# A helical minibinder against a hydrogenase maturation protease

The target was a hydrogenase maturation protease from Clostridiaceae, and the binder was a helical protein of 82 residues. All structures and effects described here came from a structural model and remain plausible but untested predictions.

Target sequence: MKSKVIGIGNRIMSDDAIGNLIAEELKEVLEKLGVEVIVGETDIEYCLSCIEDGDVLFIIDATLYGLEPGTLTILELESCKEDYDKGYSQHQLSLIKLLSNCSVKKVSGYIVGIEVSNVGFGVEISEILKNNFNEIKQRVYDFITSKGE

Starting binder: MSSKFLEERYRKEFGGPAEENELFVALHFAYTKYYRELRKSGGNKKLGREVLEEYWEEIKEIIKDDPEHQKAYEKVVEKYSQ

In silico complex, binder last:
Amino acid sequence: MKSKVIGIGNRIMSDDAIGNLIAEELKEVLEKLGVEVIVGETDIEYCLSCIEDGDVLFIIDATLYGLEPGTLTILELESCKEDYDKGYSQHQLSLIKLLSNCSVKKVSGYIVGIEVSNVGFGVEISEILKNNFNEIKQRVYDFITSKGE
Amino acid sequence: MSSKFLEERYRKEFGGPAEENELFVALHFAYTKYYRELRKSGGNKKLGREVLEEYWEEIKEIIKDDPEHQKAYEKVVEKYSQ
């Protein structure tokens, strides 16, 4: 059993880069603590190749629920299974859906959602995420390390 | 690519499911291929850029009538040409 952090998102879709950016910033310090960090980008096959049965995952992703940007929404991976099973589109496969259903790997863990303000085509994250970046990073770090002891 | 989180956040931007949007799909594919090449080559940005350049003509055609997307495209090309 090993704790693994997976950043996902698209760096050319503005704030959708945030999961990968946070994972990158935490990689060195978390790996010194024995937590593997995968900067997964948009590559589901790569992410899956890095995951083993019994892993405890922290998937860092962007959310757009209409909350204040920078707000963390933390969900257990198991809890997302119900939304998928209720007949959401079958055309929509994602890392979270594949893992929450245990269809490819038997894992547990959390989705660490970071509320964003903009996901349009663009290479820059928003000023509000830039200004709050260190606080977001610290809160994500604190959550991950609170579960790893 | 389409988790519930992913689907919801892109729906506002594209006015519908992201996987049905021609631009989003092209960008997702180009971006995924770039980082796959980077990973395979041990960080060779030149090889990654060459893979990305194969897809830019498709993207330019898609955005040819959208000035805001053309501005974003130019910034992406600038960033990924370094």
């Amino acid at each position: 059993m090993k704790s693994k952090v997976i950043g996902i998102g698209n760096r050319i879709m503005s704030d959708d880069a945030i999961g990968n950016l946070i994972a990158e910033e935490l990689k060195e310090v978390l790996e010194k603590l024995g937590v593997e960090v995968i900067v997964g980008e948009t590559d589901i096959e790569y992410c899956l190749s890095c995951i083993e049965d019994g892993d405890v995952l922290f998937i860092i992703d962007a959310t757009l629920y209409g909350l204040e940007p920078g707000t963390l929404t933390i969900l257990e991976l198991e809890s997302c299974k119900e939304d998928y099973d209720k007949g959401y589109s079958q055309h929509q496969l994602s890392l979270i859906k594949l893992l929450s259903n245990c269809s490819v790997k038997k894992v547990s863990g959390y989705i660490v959602g970071i509320e964003v303000s903009n996901v349009g085509f663009g290479v820059e994250i928003s000023e509000i995420l830039k200004n709050n970046f260190n606080e977001i990073k610290q809160r994500v770090y604190d959550f991950i390390t609170s579960k790893g002891e | 690519m389409s988790s519930k989180f992913l689907e919801e956040r892109y729906r506002k931007e594209f006015g519908g499911p992201a996987e049905e949007n021609e631009l989003f799909v092209a960008l997702h594919f180009a971006y995924t291929k770039y980082y796959r090449e980077l990973r395979k080559s041990g960080g060779n940005k030149k090889l990654g850029r060459e893979v990305l350049e194969e897809y830019w003509e498709e993207i330019k055609e898609i955005i040819k009538d959208d000035p805001e997307h053309q501005k974003a495209y130019e910034k992406v090309v600038e960033k990924y040409s370094q």

The starting binder used three helices to cover a surface made largely of loops. On helix 1, Arg9 formed salt bridges with target Asp16 and Asp61. On helix 2, Tyr31 lay against target Asn10, Arg11, Ile12, Glu41 and Thr42, while Arg36 and Arg39 paired with target Asp43. Helix 4 covered the hydrophobic target residues Ile12, Phe121 and Val123.

Each candidate carried mutations in the binder and was compared with the reference, the best design up to that point.

## Tyr73Asp+Tyr80Phe

On helix 4, Tyr73 rested against target Phe121 and Tyr80 against target Ile12. Replacing both was predicted to impair binding, and the candidate could not be placed reliably. A carboxylate beside a hydrophobic ring was a plausible cause, although its effect could not be separated from the loss of the Tyr80 hydroxyl.

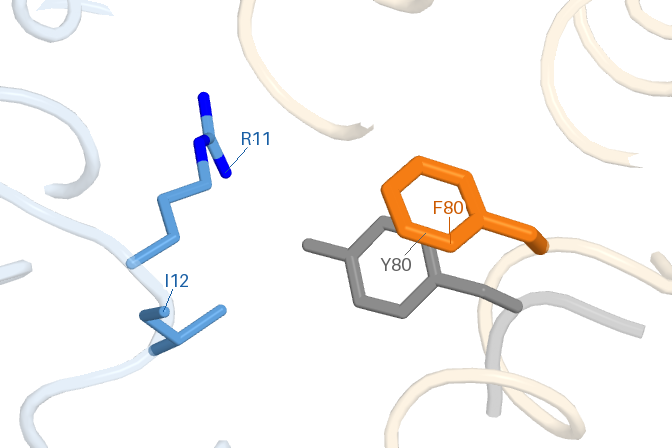
Tyr80Phe beside target Arg11 and Ile12, with the old side chain gray, the new one orange and target residues blue. Dashes in these pictures mark polar contacts in a single prediction; the text counts only contacts that most of the models share.

## Arg9Ala+Leu27Pro

Besides making its salt bridges, Arg9 touched target Ala62, Leu64 and Val119, while Leu27 on helix 2 met target Ile12 and Phe121. The candidate scored below the reference. In a shifted pose, Ala9 only grazed target Leu64 and Val119, and Pro27 retained Phe121 alone. Lost charge pairing and a proline within a helix could each have contributed.

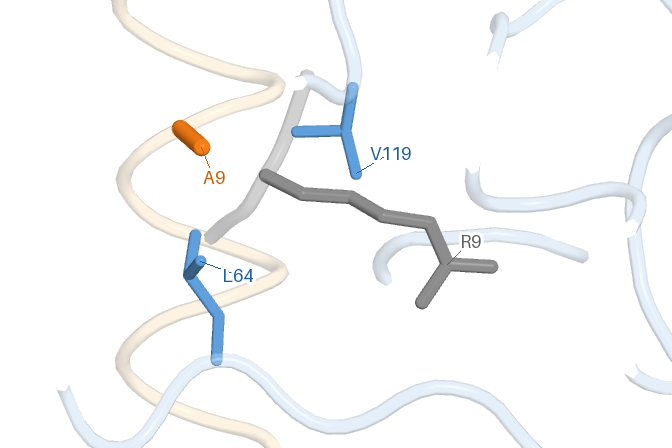
Arg9Ala near target Leu64 and Val119, with the old binder overlaid on the new pose.

## Ala72Ser

Ala72 on helix 4 sat against target Phe121. With serine here, the design was expected to be a stronger binder, and it became the reference. Ser72 kept the packing and added a hydrogen bond to the backbone of Phe121. Its hydroxyl probably supplied a polar partner for the target loop while demanding little extra room.

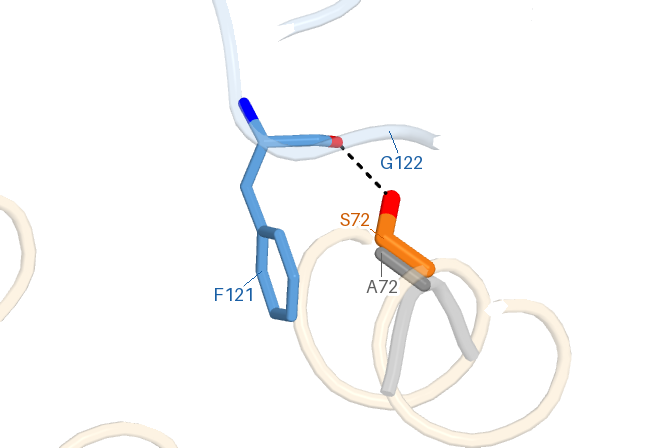
Ala72Ser beside target Phe121 and Gly122.

## Ser72Val

Valine replaced the serine that both touched and hydrogen-bonded to target Phe121. The predicted effect was strongly negative, with no dependable binding pose. Losing the hydroxyl seemed an incomplete explanation, since alanine also lacked it. More likely, the branched side chain crowded a place where helix and target loop came close.

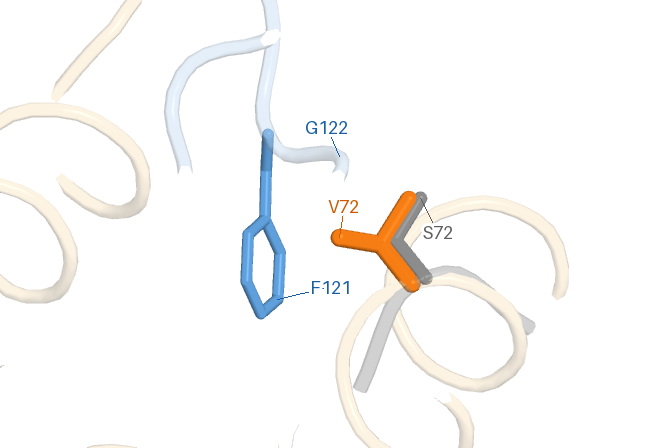
Ser72Val near target Phe121 and Gly122, with the variant overlaid on the earlier pose.

## Leu6Tyr

Leu6 on helix 1 made only glancing contact with target Asp61, Ser94 and Ile96. Tyrosine left predicted binding about the same and was not retained. The ring settled against target Ser94, and binder Phe24 and His28 gained contacts, but Tyr10 lost its hydrogen bond to target Asp16. These changes may have offset one another.

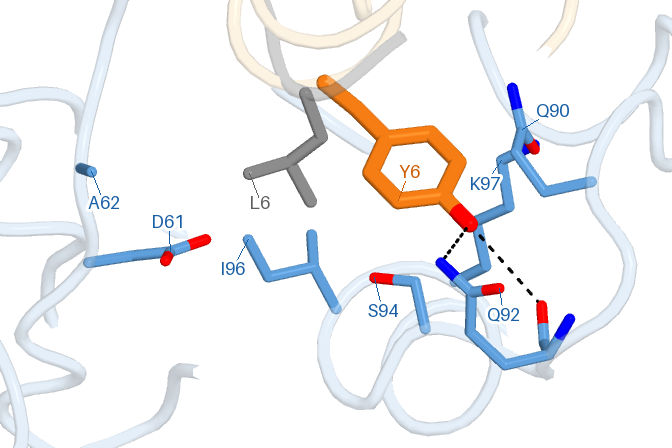
Leu6Tyr among target residues including Asp61, Ser94 and Ile96.

## Leu6Tyr+Val25Gln

The same mutation of the lightly engaged Leu6 was paired with one at Val25, a helix 2 residue without a stable target partner. This candidate scored about level with the reference, which stayed in place. Tyr6 merely brushed target Gln92, and Gln25 target His91, so both probably lay too near the rim to matter much.

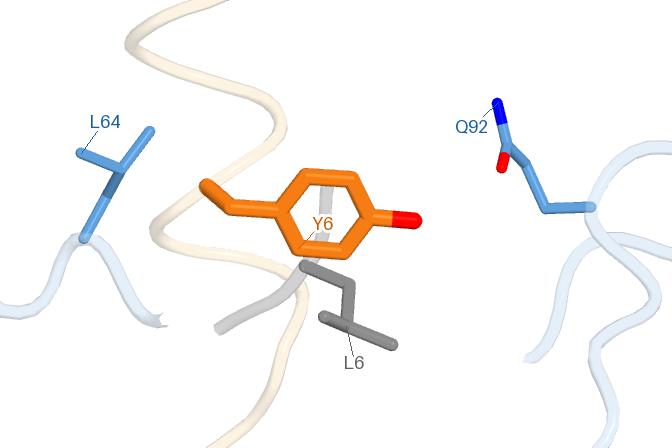
Leu6Tyr near target Leu64 and Gln92, with the old binder overlaid on the new pose.

## Arg9Tyr+Glu19Thr

Arg9 paired with target Asp16 and Asp61, while Glu19, in a binder loop, touched target His91 and hydrogen-bonded to Gln92. By the model, the double mutant was less likely to bind. The pose moved, neither new residue held a lasting contact, and other helix 1 interactions fell away. Removing either set of polar contacts could have loosened this side of the interface.

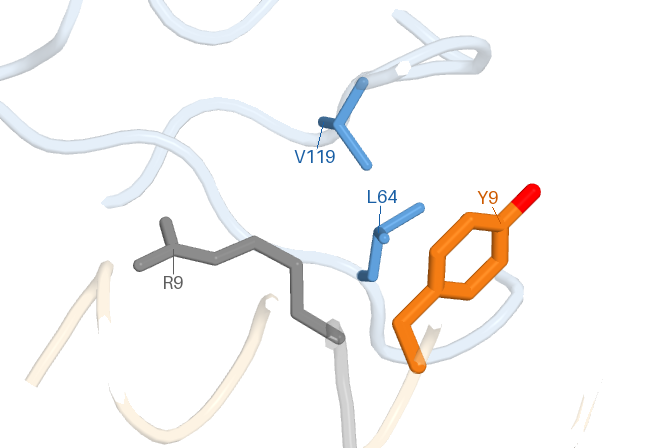
Arg9Tyr near target Leu64 and Val119, with the old binder superposed on the new pose.

## Glu13Gln

Glu13 on helix 1 lay against target Val119 and Gly120. The predicted effect of the amide was neutral, and glutamate was kept. Gln13 preserved the packing and hydrogen-bonded to the backbone of target Val119, while binder Phe5 and Lys12 also gained hydrogen bonds. Such bonds may have done little more than replace those made with water.

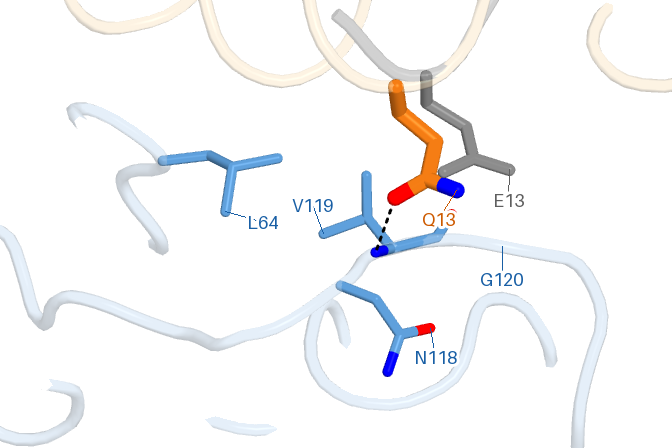
Glu13Gln beside target Leu64, Asn118, Val119 and Gly120.

## Lys75Trp

Lys75 on helix 4 only just reached target Val123. Tryptophan was predicted to impair binding severely, and no reliable complex emerged. The faint original contact did not explain so large a loss, though a bulky, rigid ring might have obstructed the approach of the helix.

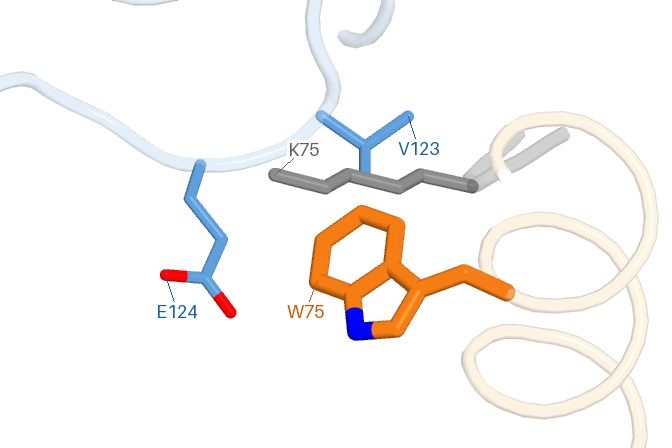
Lys75Trp near target Val123 and Glu124.

## Leu23Ile

Leu23 on helix 2 skimmed target Phe121. Its isomer scored far below the reference. Ile23 had no persistent target contact, the binder shifted, and Arg9 and Tyr10 lost hydrogen bonds to target Ala62 and Asp16, respectively. Branching nearer the backbone may have disturbed the binder's own packing and so affected the interface indirectly.

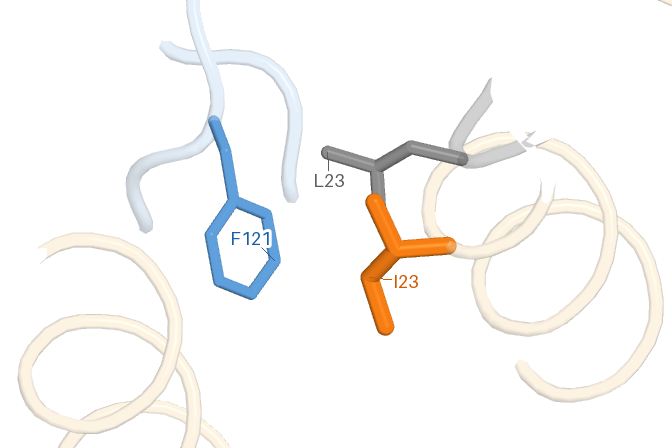
Leu23Ile near target Phe121.

## Lys33Asp+His69Tyr

Lys33 on helix 2 had no regular target partner, whereas His69 on helix 4 touched target Phe121. Together the mutations were predicted to improve binding, and both joined Ser72 in the reference.

Tyr69 covered target Gly120 as well as Phe121, while Asp33 remained unengaged. The pose changed: binder Tyr10 reached target Gln90 and binder Phe14 reached target Ser94, but Arg9 lost its salt bridge to target Asp16. Broader aromatic packing was a plausible benefit, although neither mutation was tested alone.

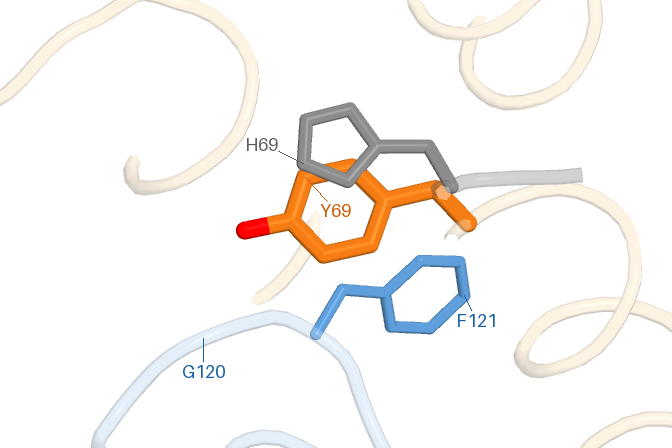
His69Tyr beside target Gly120 and Phe121.

## Arg39Leu+Ser72Phe

Arg39 on helix 2 paired with target Asp43 and leaned on target Tyr46, while Ser72 held the backbone of target Phe121. This candidate was expected to be a much weaker binder, and its placement was uncertain. Leucine could not make the salt bridge, and phenylalanine probably overfilled the space at position 72. The latter agreed with the valine result, but each mutation's share remained unknown.

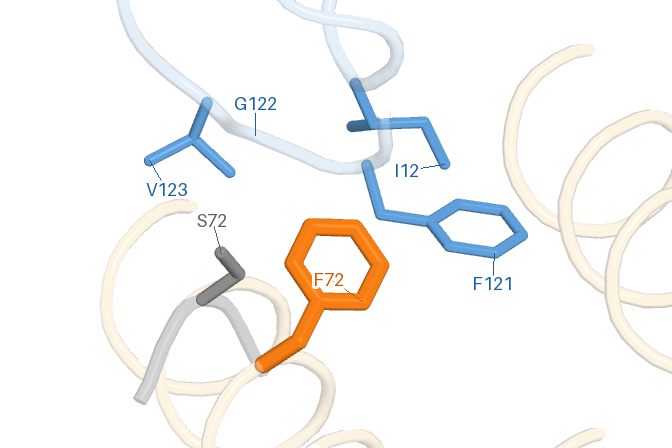
Ser72Phe among target Ile12, Phe121, Gly122 and Val123.

## Tyr35Ile

In the reference, Tyr35 on helix 2 lay against target Glu41. The predicted effect of isoleucine was positive, and it was carried forward. Ile35 kept the same partner, while binder Tyr10 lost contact with target Gln90 and binder His28 with target Thr42. The contacts therefore offered no clear reason for the gain.

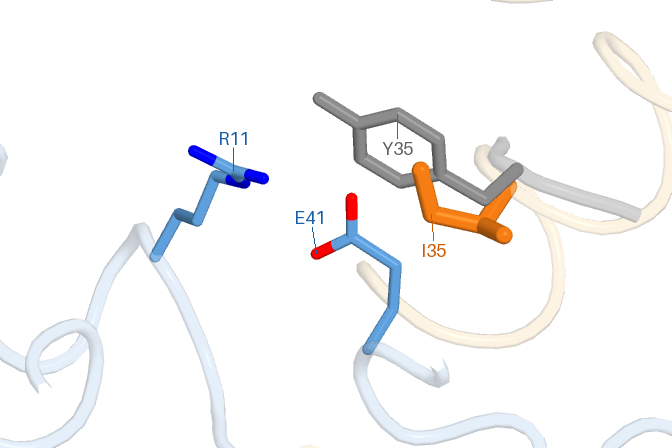
Tyr35Ile beside target Arg11 and Glu41.

## Ser72Ala

Ser72, still hydrogen-bonded to target Phe121, was returned to alanine. Predicted binding hardly changed, and serine stayed in the reference. Ala72 kept the packing without the hydrogen bond, and binder Tyr10 regained its bond to target Gln90. The hydroxyl's earlier advantage apparently depended on the surrounding design, leaving small size as the more consistent requirement.

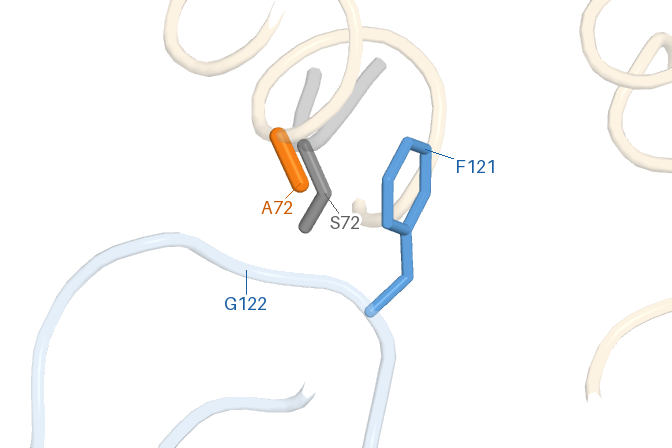
Ser72Ala beside target Phe121 and Gly122.

## Gly16Pro+Ile63Val

Gly16 lay in a binder loop with no sustained target contact, and Ile63 on helix 3 touched target Phe121. By the model, the candidate was about as likely to bind as the reference, and it was set aside. Pro16 stayed unengaged and Val63 still reached Phe121, suggesting that a stiffer loop and a shorter hydrophobic side chain were tolerated together.

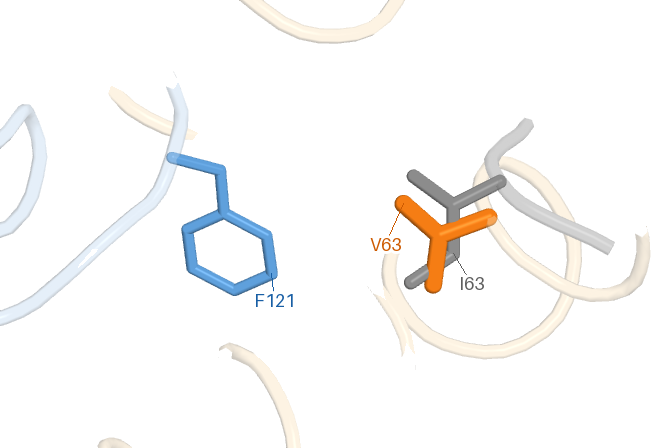
Ile63Val beside target Phe121.

## Val76Asn

Val76 on helix 4 nestled among target Ile12, Phe121 and Val123. With asparagine, the design scored far below the reference. Asn76 gained a hydrogen bond to the backbone of Val123 but lost Ile12, and the pose shifted at the expense of contacts made by binder Phe14, Phe24 and Thr32. The new bond probably could not repay the cost of placing an amide in a hydrophobic patch.

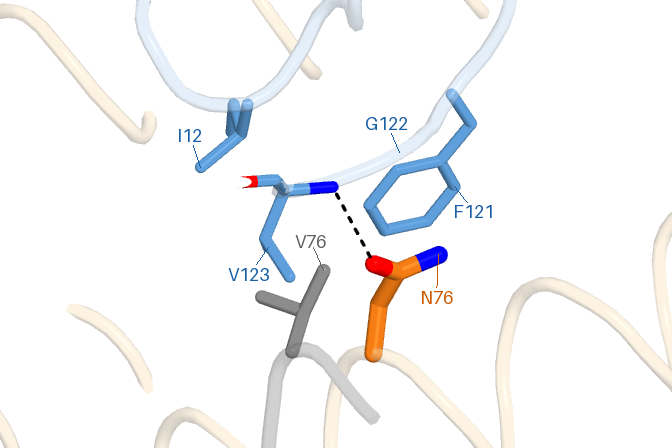
Val76Asn among target Ile12, Phe121, Gly122 and Val123.

## Lys33Asp+Tyr35Ile+His69Tyr+Ala72Ser

The best design combined these four mutations. It was expected to be a much stronger binder than the start, and its interface was modelled with confidence.

Final binder: MSSKFLEERYRKEFGGPAEENELFVALHFAYTDYIRELRKSGGNKKLGREVLEEYWEEIKEIIKDDPEYQKSYEKVVEKYSQ

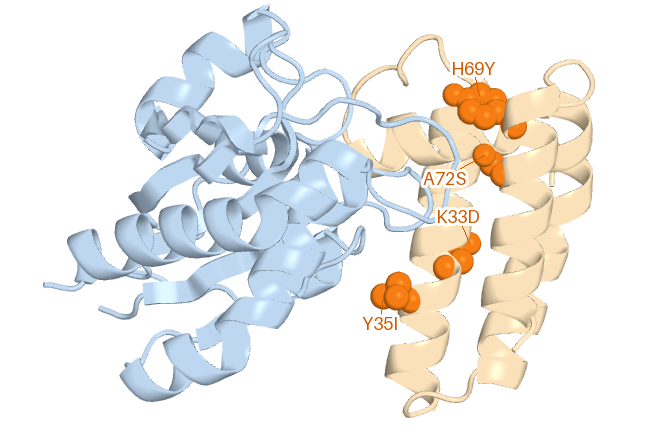
The whole final complex, with the target pale blue, the binder pale orange and side chains that differ from the start as orange spheres.

## What the target wanted from a binder

The predictions favored close, largely nonpolar coverage of target Ile12, Phe121 and Val123. Binder Leu27, Ile59, Ile63, Tyr69 and Tyr73 gathered around Phe121, and the compact, hydrophobic Val76 touched all three. Position 72 called for a small residue, with serine matching or exceeding alanine. Tyrosine at 69 was favored, though only tested alongside Asp33.

On helix 2, the preferred design used Tyr31 for both aromatic packing and hydrogen bonds to target Arg11 and Glu41. Thr32 hydrogen-bonded to target Thr42, Arg36 and Arg39 supplied positive charge opposite target Asp43, and isoleucine was preferred to tyrosine at 35. Helix 1 was less fixed: both double mutants lacking Arg9 scored lower, yet its salt bridges were absent from the final interface.

The predictions argued against branched or bulky residues at 72, asparagine at 76, tryptophan at 75 and isoleucine at 23. Aspartate at 73, proline at 27 and loss of Arg39 were also suspect, though seen only in paired mutations. Overall, the model favored preserving the snug hydrophobic fit around target Phe121, whereas an added hydrogen bond was no guarantee of better predicted binding.